User: The target is a bacterial DUF5615 domain-containing protein, with this sequence: MKICLDEDIAPEVAVILRSLGVDATSVHESGRQGLSDREQLELAAVEDRCLVTRNRNDFILLTREFFEKGLPHAGVLILPWTVPPDNFRLVAKRIALYAKRAGGSATEYLFDFA

The starting minibinder is: MTEEDREILRELERRGIATPLRTAARLLEVLERGEAPELGADPDELRAYAESFREFFEERGYDFAELVRIQNLQ

Here is the predicted structure of the unmutated complex.
């Protein structure tokens, strides 16, 4: 599972994920901050990356729309509010455990929680 | 799980629609366990997404409730 971290997740998490063997990038590292949620989801799909975000309500609506319209979508993974966003190691551990459990499974239109 | 169940899952993989079923089953599990609020998700939006999947599969001749039952055996 390839990962793209949305701008509401610290870019330090991507560094830790890569050290754990996860192919991860951050919106901050790519210079994509300030793009709309739709644009972030579209770009993640082009790169075949599951988008990880804390912003569940906007992305569930977009995921439903993309599914209904058959638009490309490489999946969304929600980081629950109960995970402190400034505990970068815990955030990275939760994401890495999910990605390892998912293995090579297809992720189009995935919507799940880490 | 029966051999009939396994054949259905193989058909969904061949058609490229197995991941949508996995997503739908996960959304229904979150709703059934009452976990949406503590995950910070709006349960009405999760239900609407699950309904979109139900319509997708039933339009294609599948019994969605049966697909979810089979998916949950995995």
């Amino acid at each position: 599972m390839k990962i793209c971290l949305d701008e509401d997740i610290a870019p330090e998490v991507a560094v830790i994920l890569r050290s754990l063997g996860v192919d991860a990038t951050s919106v901050h590292e790519s210079g994509r901050q300030g793009l709309s949620d739709r644009e972030q989801l579209e770009l993640a799909a082009v790169e075949d990356r599951c988008l990880v975000t804390r912003n569940r309500n906007d992305f569930i609506l977009l995921t439903r729309e993309f599914f209904e319209k058959g638009l490309p979508h490489a999946g969304v993974l929600i980081l629950p509010w109960t995970v402190p966003p400034d505990n970068f190691r815990l955030v990275a551990k939760r994401i890495a455990l999910y990605a390892k459990r998912a293995g090579g499974s297809a992720t189009e239109y995935l919507f799940d929680f880490a | 799980m029966t051999e009939e169940d396994r054949e259905i899952l193989r058909e969904l993989e061949r058609r490229g629609i197995a991941t949508p079923l996995r997503t739908a089953a996960r959304l229904l599990e979150v709703l059934e366990r009452g976990e949406a609020p503590e995950l910070g998700a709006d349960p009405d939006e999760l239900r609407a997404y699950a309904e979109s999947f139900r319509e997708f599969f039933e339009e294609r001749g599948y019994d969605f409730a049966e697909l979810v039952r089979i998916q949950n055996l995995q």

Reply: All the structures and binding outcomes that follow are computed predictions, and none is a measurement.

User: The first round makes G40→S/L46→V/A48→S in the binder. What happens?

Reply: The modelled interface deteriorates sharply. In the starting design, the backbone of loop residue G40 hydrogen-bonds to the target's R56, while L46 and A48 in helix 4 rest against the target's I60 and R64. The mutant cannot be placed reliably on the target. Losing glycine's flexibility or leucine's reach could matter, but the mutations are not tested separately. The starting design remains the baseline.

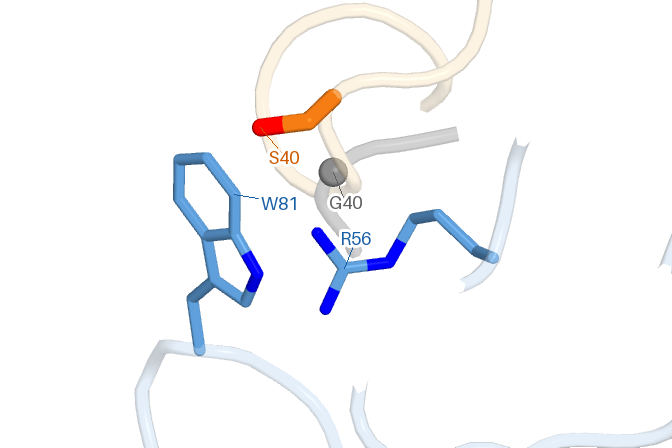
G40→S is shown near the target's R56 and W81, with the old side chain in gray, the new one in orange and target residues in blue. In every panel, a dashed line is a polar contact in that particular model; the text goes by what most predictions agree on, which may be fewer bonds.

User: What about L27→T/A48→L?

Reply: This pair ranks lower and is dropped. The binder's L27, in helix 2, grazes the target's F111, and the shorter, more polar threonine keeps no consistent contact. Leucine at 48 meets the target's R64 just as alanine does, so its extra bulk finds no new partner. Either change could be responsible.

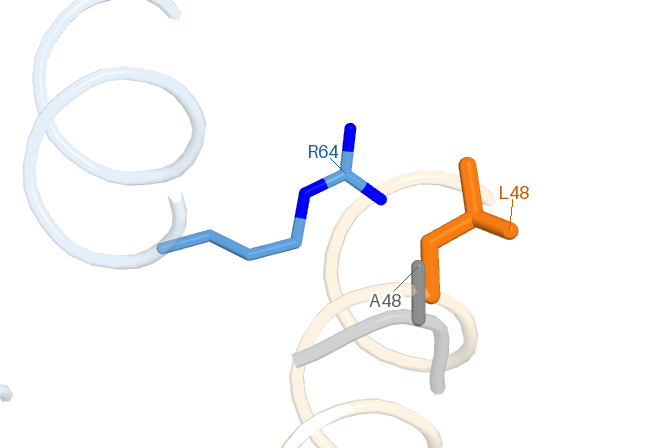
A48→L is shown beside the target's R64.

User: How does T23→S fare alone?

Reply: The predicted effect is negative, so the baseline stands. In binder helix 2, T23 lies against the target's L110 and F111. Serine trades that packing for hydrogen bonds to the backbone of Y109 and F111, and the binder's L27 settles onto F111. In this setting, the gains apparently do not make up for losing threonine's methyl group.

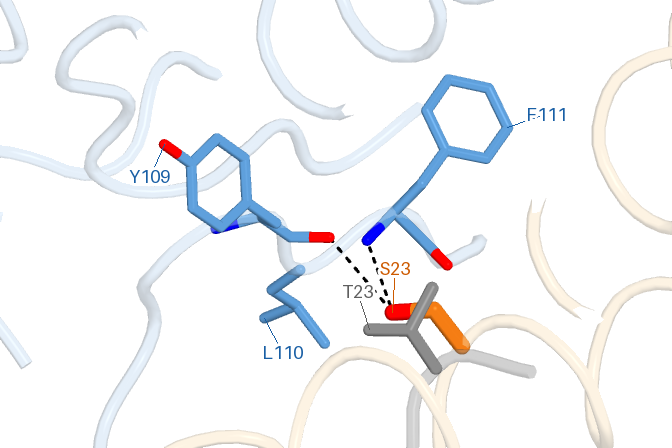
T23→S is shown with the target's Y109, L110 and F111.

User: And F53→Y, in helix 4?

Reply: It is predicted to be harmful and is not kept. Either ring contacts the target's F67, but with tyrosine the binder's T23, E45 and A48 lose touch with the target's L110, L61 and R64, respectively. Accommodating the added hydroxyl may shift the binder slightly.

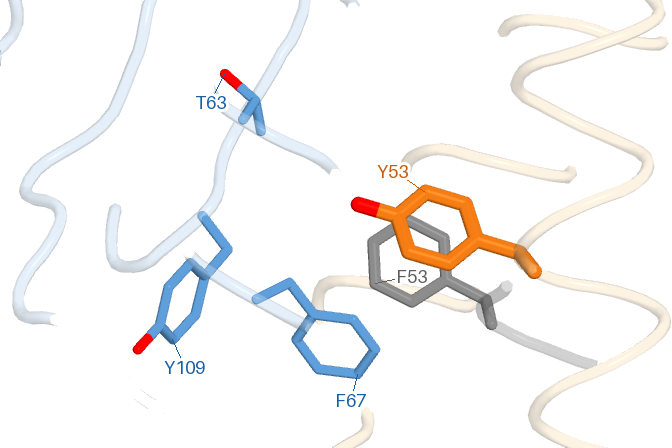
F53→Y is shown with the target's T63, F67 and Y109.

User: What does E45→F/F56→M do?

Reply: It ranks far lower and is discarded. Both positions are in binder helix 4, where E45 lies along the target's I60 and L61, and F56 meets the target's F67. No dependable arrangement emerges for the mutant. A rigid ring may fit poorly at 45, or methionine may be a poor substitute for the aromatic contact at 56.

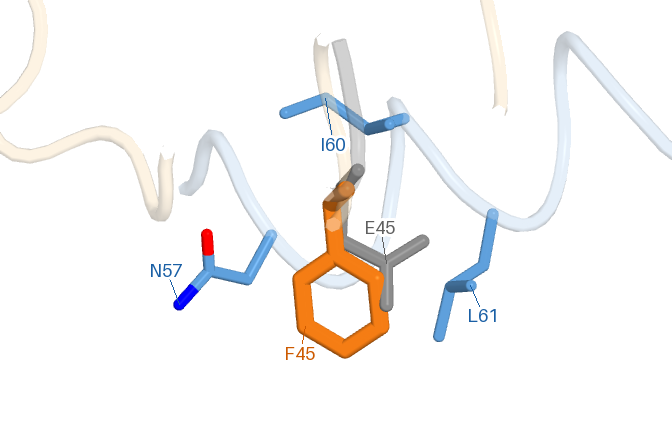
E45→F is shown near the target's N57, I60 and L61.

User: What comes of E38→D/A41→V?

Reply: The modelled interface improves greatly, and this becomes the baseline. In binder helix 3, E38 only skims the target's T82, whereas D38 makes a backbone hydrogen bond to the target's W81. In the following loop, A41 touches the target's F113, and valine reaches both F113 and R56. The binder's Y49 also gains contact with the target's F67. Valine plausibly fills spare room while the neighboring backbone settles, though neither mutation can take the credit alone.

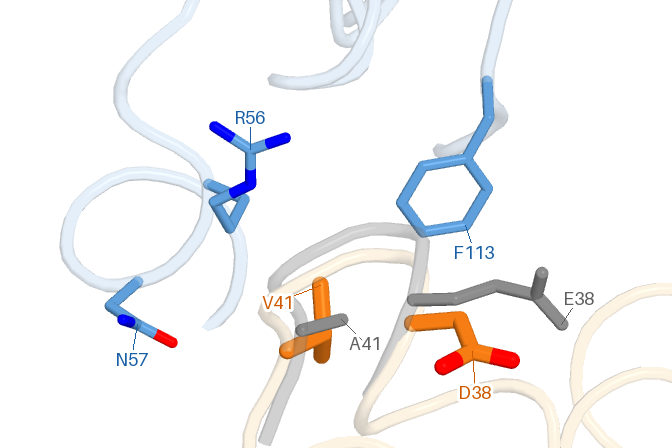
A41→V and E38→D are shown with the target's R56, N57 and F113.

User: With those in place, what does L39→I do?

Reply: The predicted effect is strongly negative, so leucine stays. At this helix 3 position, both residues touch the target's F113 and hydrogen-bond through their backbone to R56. Elsewhere, the binder's T19 gains the target's L110, and E45 loses the target's I60. These small shifts do not explain so large a drop.

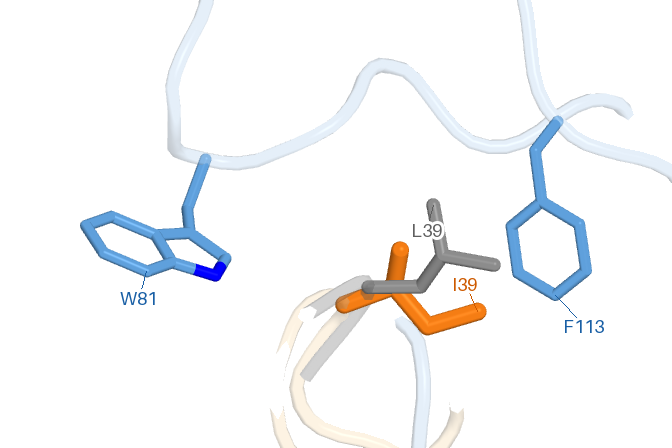
L39→I is shown with the target's W81 and F113.

User: And L39→V?

Reply: Valine also ranks lower than the baseline, though less drastically, and is set aside. The contacts with the target's R56 and F113 persist, and the binder's T23 adds a hydrogen bond to the backbone of the target's Y109. Valine and isoleucine both branch close to the backbone, which may suit this helical position less well than leucine's shape.

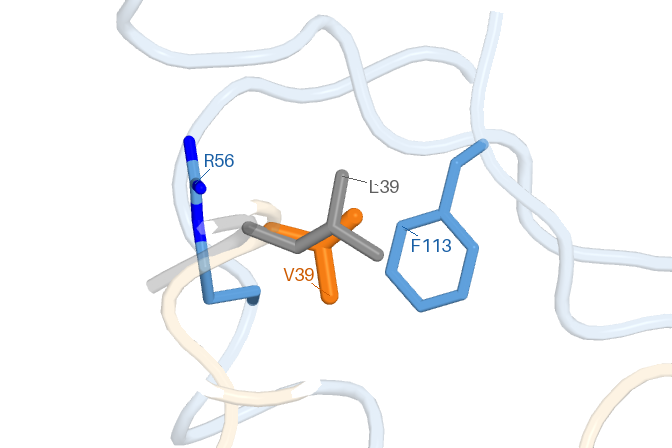
L39→V is shown with the target's R56 and F113.

User: What happens with R26→H/L27→R in helix 2?

Reply: The modelled interface deteriorates badly, and the pair is dropped. The binder's R26 forms a salt bridge with the target's D112, and L27 brushes the target's F111. The mutant has no trustworthy predicted placement. Histidine is shorter and mostly uncharged, so it probably cannot sustain the bridge, while arginine at 27 brings charge to a nonpolar neighbor.

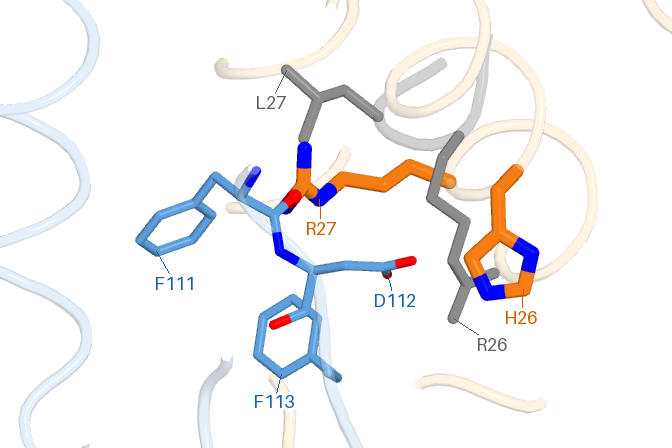
L27→R and R26→H are shown near the target's F111, D112 and F113.

User: How about L39→V/E45→H?

Reply: The combination ranks lower, leaving the baseline unchanged. V39 retains its contacts with the target's R56 and F113, and H45 lies against I60 and L61 as glutamate does, but the binder's L46 loses I60. Since L39→V is unfavorable by itself, this says little about histidine.

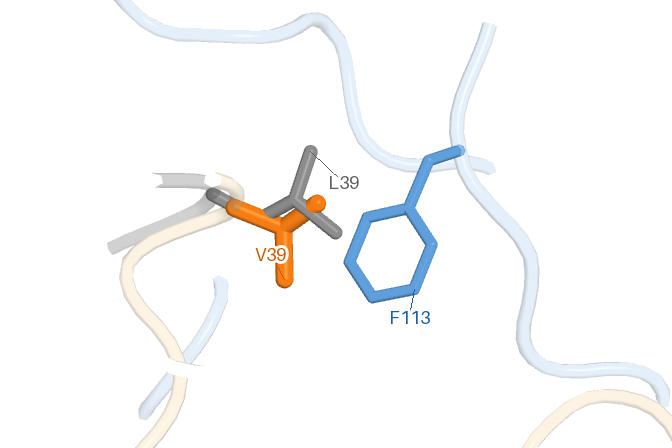
L39→V is shown beside the target's F113.

User: What is the result of T19→V/V41→K?

Reply: It is predicted to be very harmful and is not adopted. T19, in binder helix 2, hydrogen-bonds to the backbone of the target's A106 and touches A106 and T107. Valine has no hydroxyl for such a bond. Lysine at 41 puts a positive charge where valine nestles against the target's F113 and positively charged R56. Either could explain why the mutant finds no convincing position.

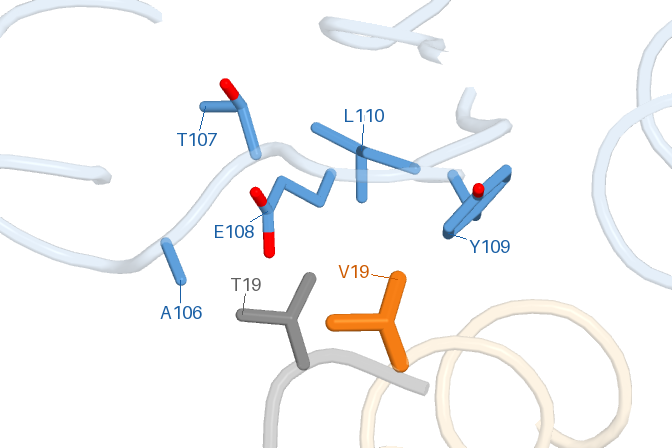
T19→V is shown near the target's A106, T107, E108, Y109 and L110.

User: And D42→L, in the loop before helix 4?

Reply: The design ranks lower, so aspartate stays. Both residues make only glancing contact with the target's N57, and the binder's T19 loses its packing against the target's A106. Aspartate often stabilizes the start of a helix, a role leucine cannot fill, but the contacts do not establish a cause.

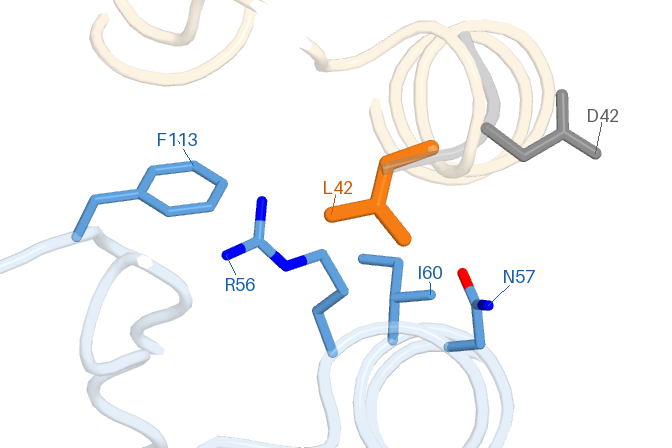
D42→L is shown with the target's R56, N57, I60 and F113.

User: What about A48→E/Y49→Q/S52→M, all in helix 4?

Reply: The predicted effect is heavily negative, and none is kept. E48 turns simple contact with the target's R64 into a salt bridge. However, Y49 sits against the target's I60, T63, R64 and F67 and hydrogen-bonds to the backbone of Y109, whereas glutamine only skims that surface. M52 touches R64, F67 and E68 but gives up serine's hydrogen bonds to R64 and E68. The binder's E45 also loses I60 and L61. New polar contacts, including backbone bonds from the binder's T23, seem unable to offset these losses.

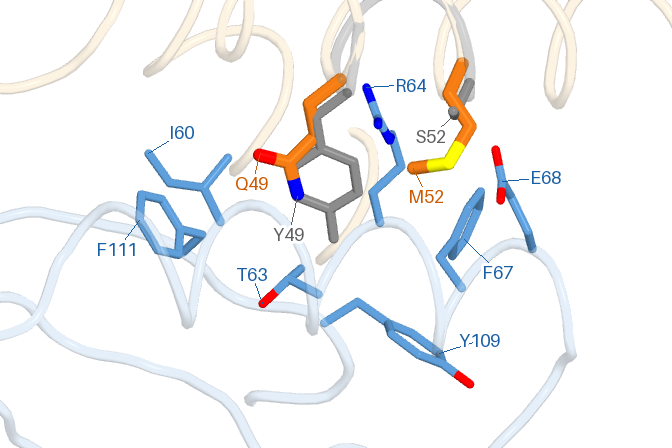
Y49→Q and S52→M are shown with the target's I60, T63, R64, F67, E68, Y109 and F111.

User: How does Y49→H/F53→W do?

Reply: It ranks much lower and is discarded. Of tyrosine's partners on the target, histidine keeps only I60, while the larger W53 still meets F67. The binder's T19 slides from the target's A106 and T107 to E108 and Y109. Poorer filling at 49, crowding at 53, or both may displace the binder.

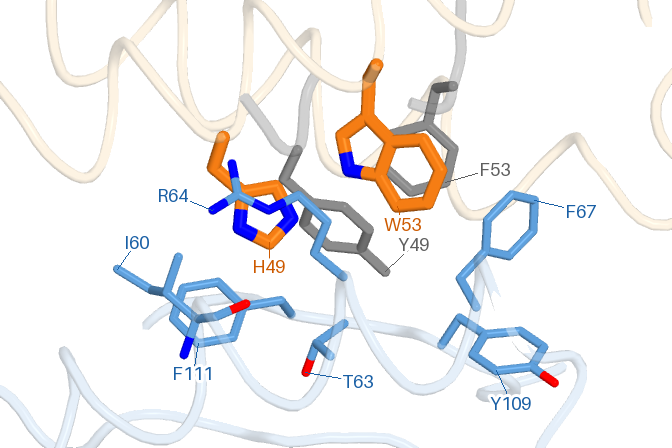
Y49→H and F53→W are shown with the target's I60, T63, R64, F67, Y109 and F111.

User: And Y49→L alone?

Reply: This is predicted to be helpful, and it joins the baseline. Leucine keeps the target's I60, T63 and R64 and reaches F111, giving up F67 and the hydrogen bond to Y109. The binder's T23 now bonds to that Y109 backbone, V41 gains the target's I60 and T19 gains L110, although a few other contacts fade. The site seems to value a snug nonpolar side chain more than a ring or hydroxyl.

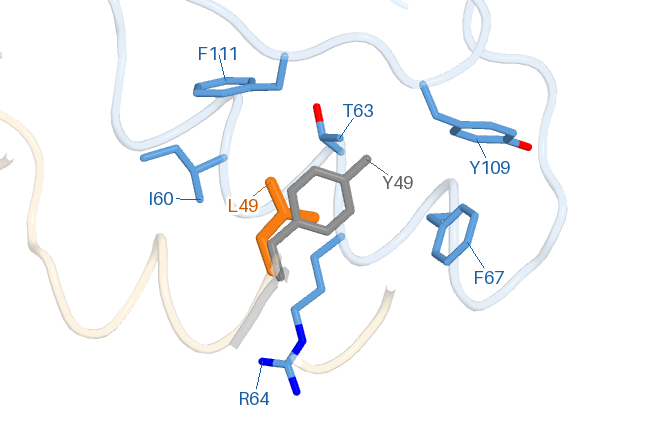
Y49→L is shown with the target's I60, T63, R64, F67, Y109 and F111.

User: From there, what does P20→E/T23→L do in helix 2?

Reply: The modelled interface deteriorates severely, so the baseline holds. The binder's P20 rests on the target's F67 and Y109. Glutamate keeps F67 but comes near the target's E108, where like charges probably repel. L23 touches L110 and F111 but cannot make threonine's hydrogen bonds to the backbone of Y109 and F111. The binder's T19 also loses the target's T107 and L110.

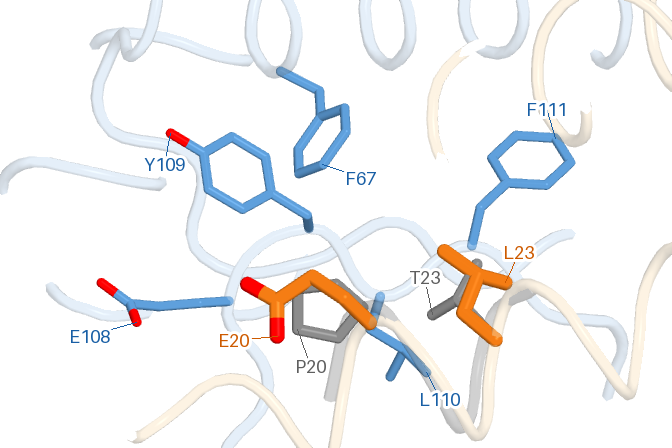
T23→L and P20→E are shown with the target's F67, E108, Y109, L110 and F111.

User: What about L49→S?

Reply: Serine ranks far lower, and leucine is retained. Where leucine fills the space among the target's I60, T63, R64 and F111, serine just grazes I60 and R64. The binder's A48 also loses R64. A small polar residue likely leaves this site underfilled, consistent with the sparse contacts of glutamine and histidine.

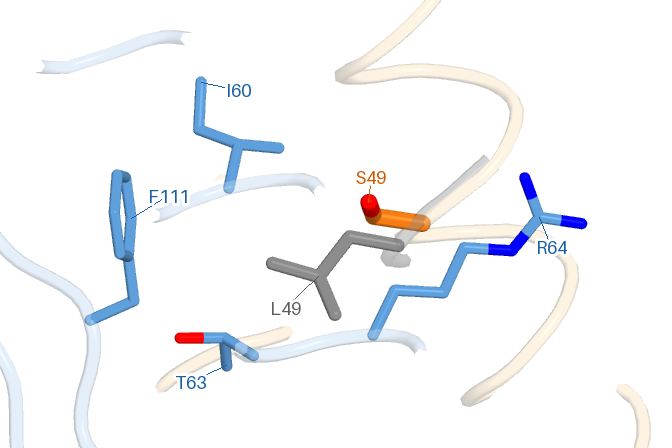
L49→S is shown with the target's I60, T63, R64 and F111.

User: What happens with T23→S/E45→L/E55→R?

Reply: The modelled interface improves, and these mutations are carried forward. S23 preserves threonine's hydrogen bonds to the target's Y109 and F111 backbone and its contact with F111. In helix 4, E45 touches only the target's L61, while leucine spans N57, I60 and L61, a largely nonpolar patch. E55 has no lasting partner, but arginine forms a salt bridge with the target's E68. The binder's L27, V30 and L39 also gain the target's F111, F113 and P80, respectively. Since T23→S alone ranks lower on the starting design, the benefit may come from 45 and 55, but nothing isolates them.

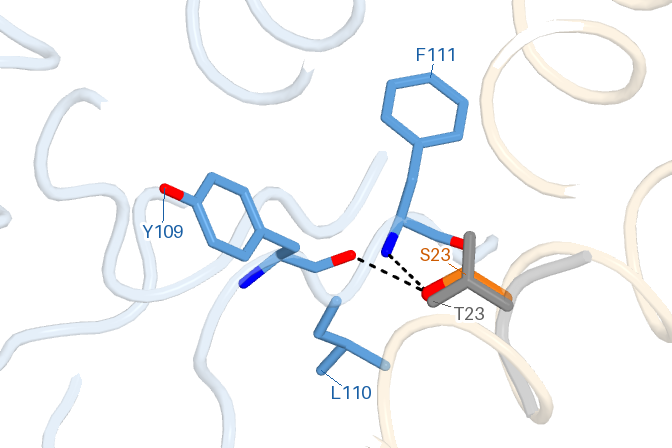
T23→S is shown with the target's Y109, L110 and F111.

User: Which design is best overall?

Reply: The baseline from that round, carrying T23→S/E38→D/A41→V/E45→L/Y49→L/E55→R, ranks far higher than the start and has a confidently predicted interface. Its sequence is: MTEEDREILRELERRGIATPLRSAARLLEVLERGEAPDLGVDPDLLRALAESFRRFFEERGYDFAELVRIQNLQ

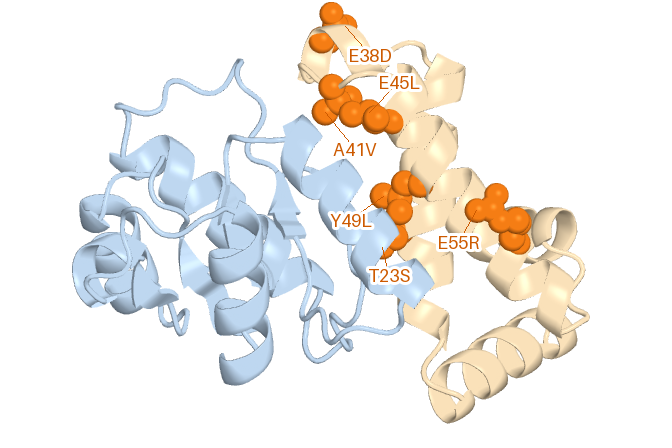
The whole final complex is shown with the target in pale blue, the binder in pale orange and the side chains that differ from the start as orange spheres.

User: So what does this target want from a binder?

Reply: The predictions favor well-fitted nonpolar side chains along the target's helix from R56 to E68. Binder leucines at 45, 46 and 49 cover I60 and its neighbors, with the clearest evidence at 49, while phenylalanines at 53 and 56 meet F67. Leucine at 39 and valine at 41 cover the target's F113, and the binder backbone from 38 to 42 hydrogen-bonds to W81, R56 and N57.

Around that packing, the favored design has small hydroxyl-bearing residues at 19, 23 and 52, serving the target's backbone at A106, Y109 and F111 and its R64 and E68. Arginines at 26 and 55 pair with the target's D112 and E68.

Single mutations argue against isoleucine or valine at 39, leucine at 42, serine at 49 and tyrosine at 53. Less certainly, since they appear only in combinations, the predictions disfavor negative charge at 20, positive charge at 27 or 41, and losing the hydroxyl at 19 or 23 or the arginine at 26.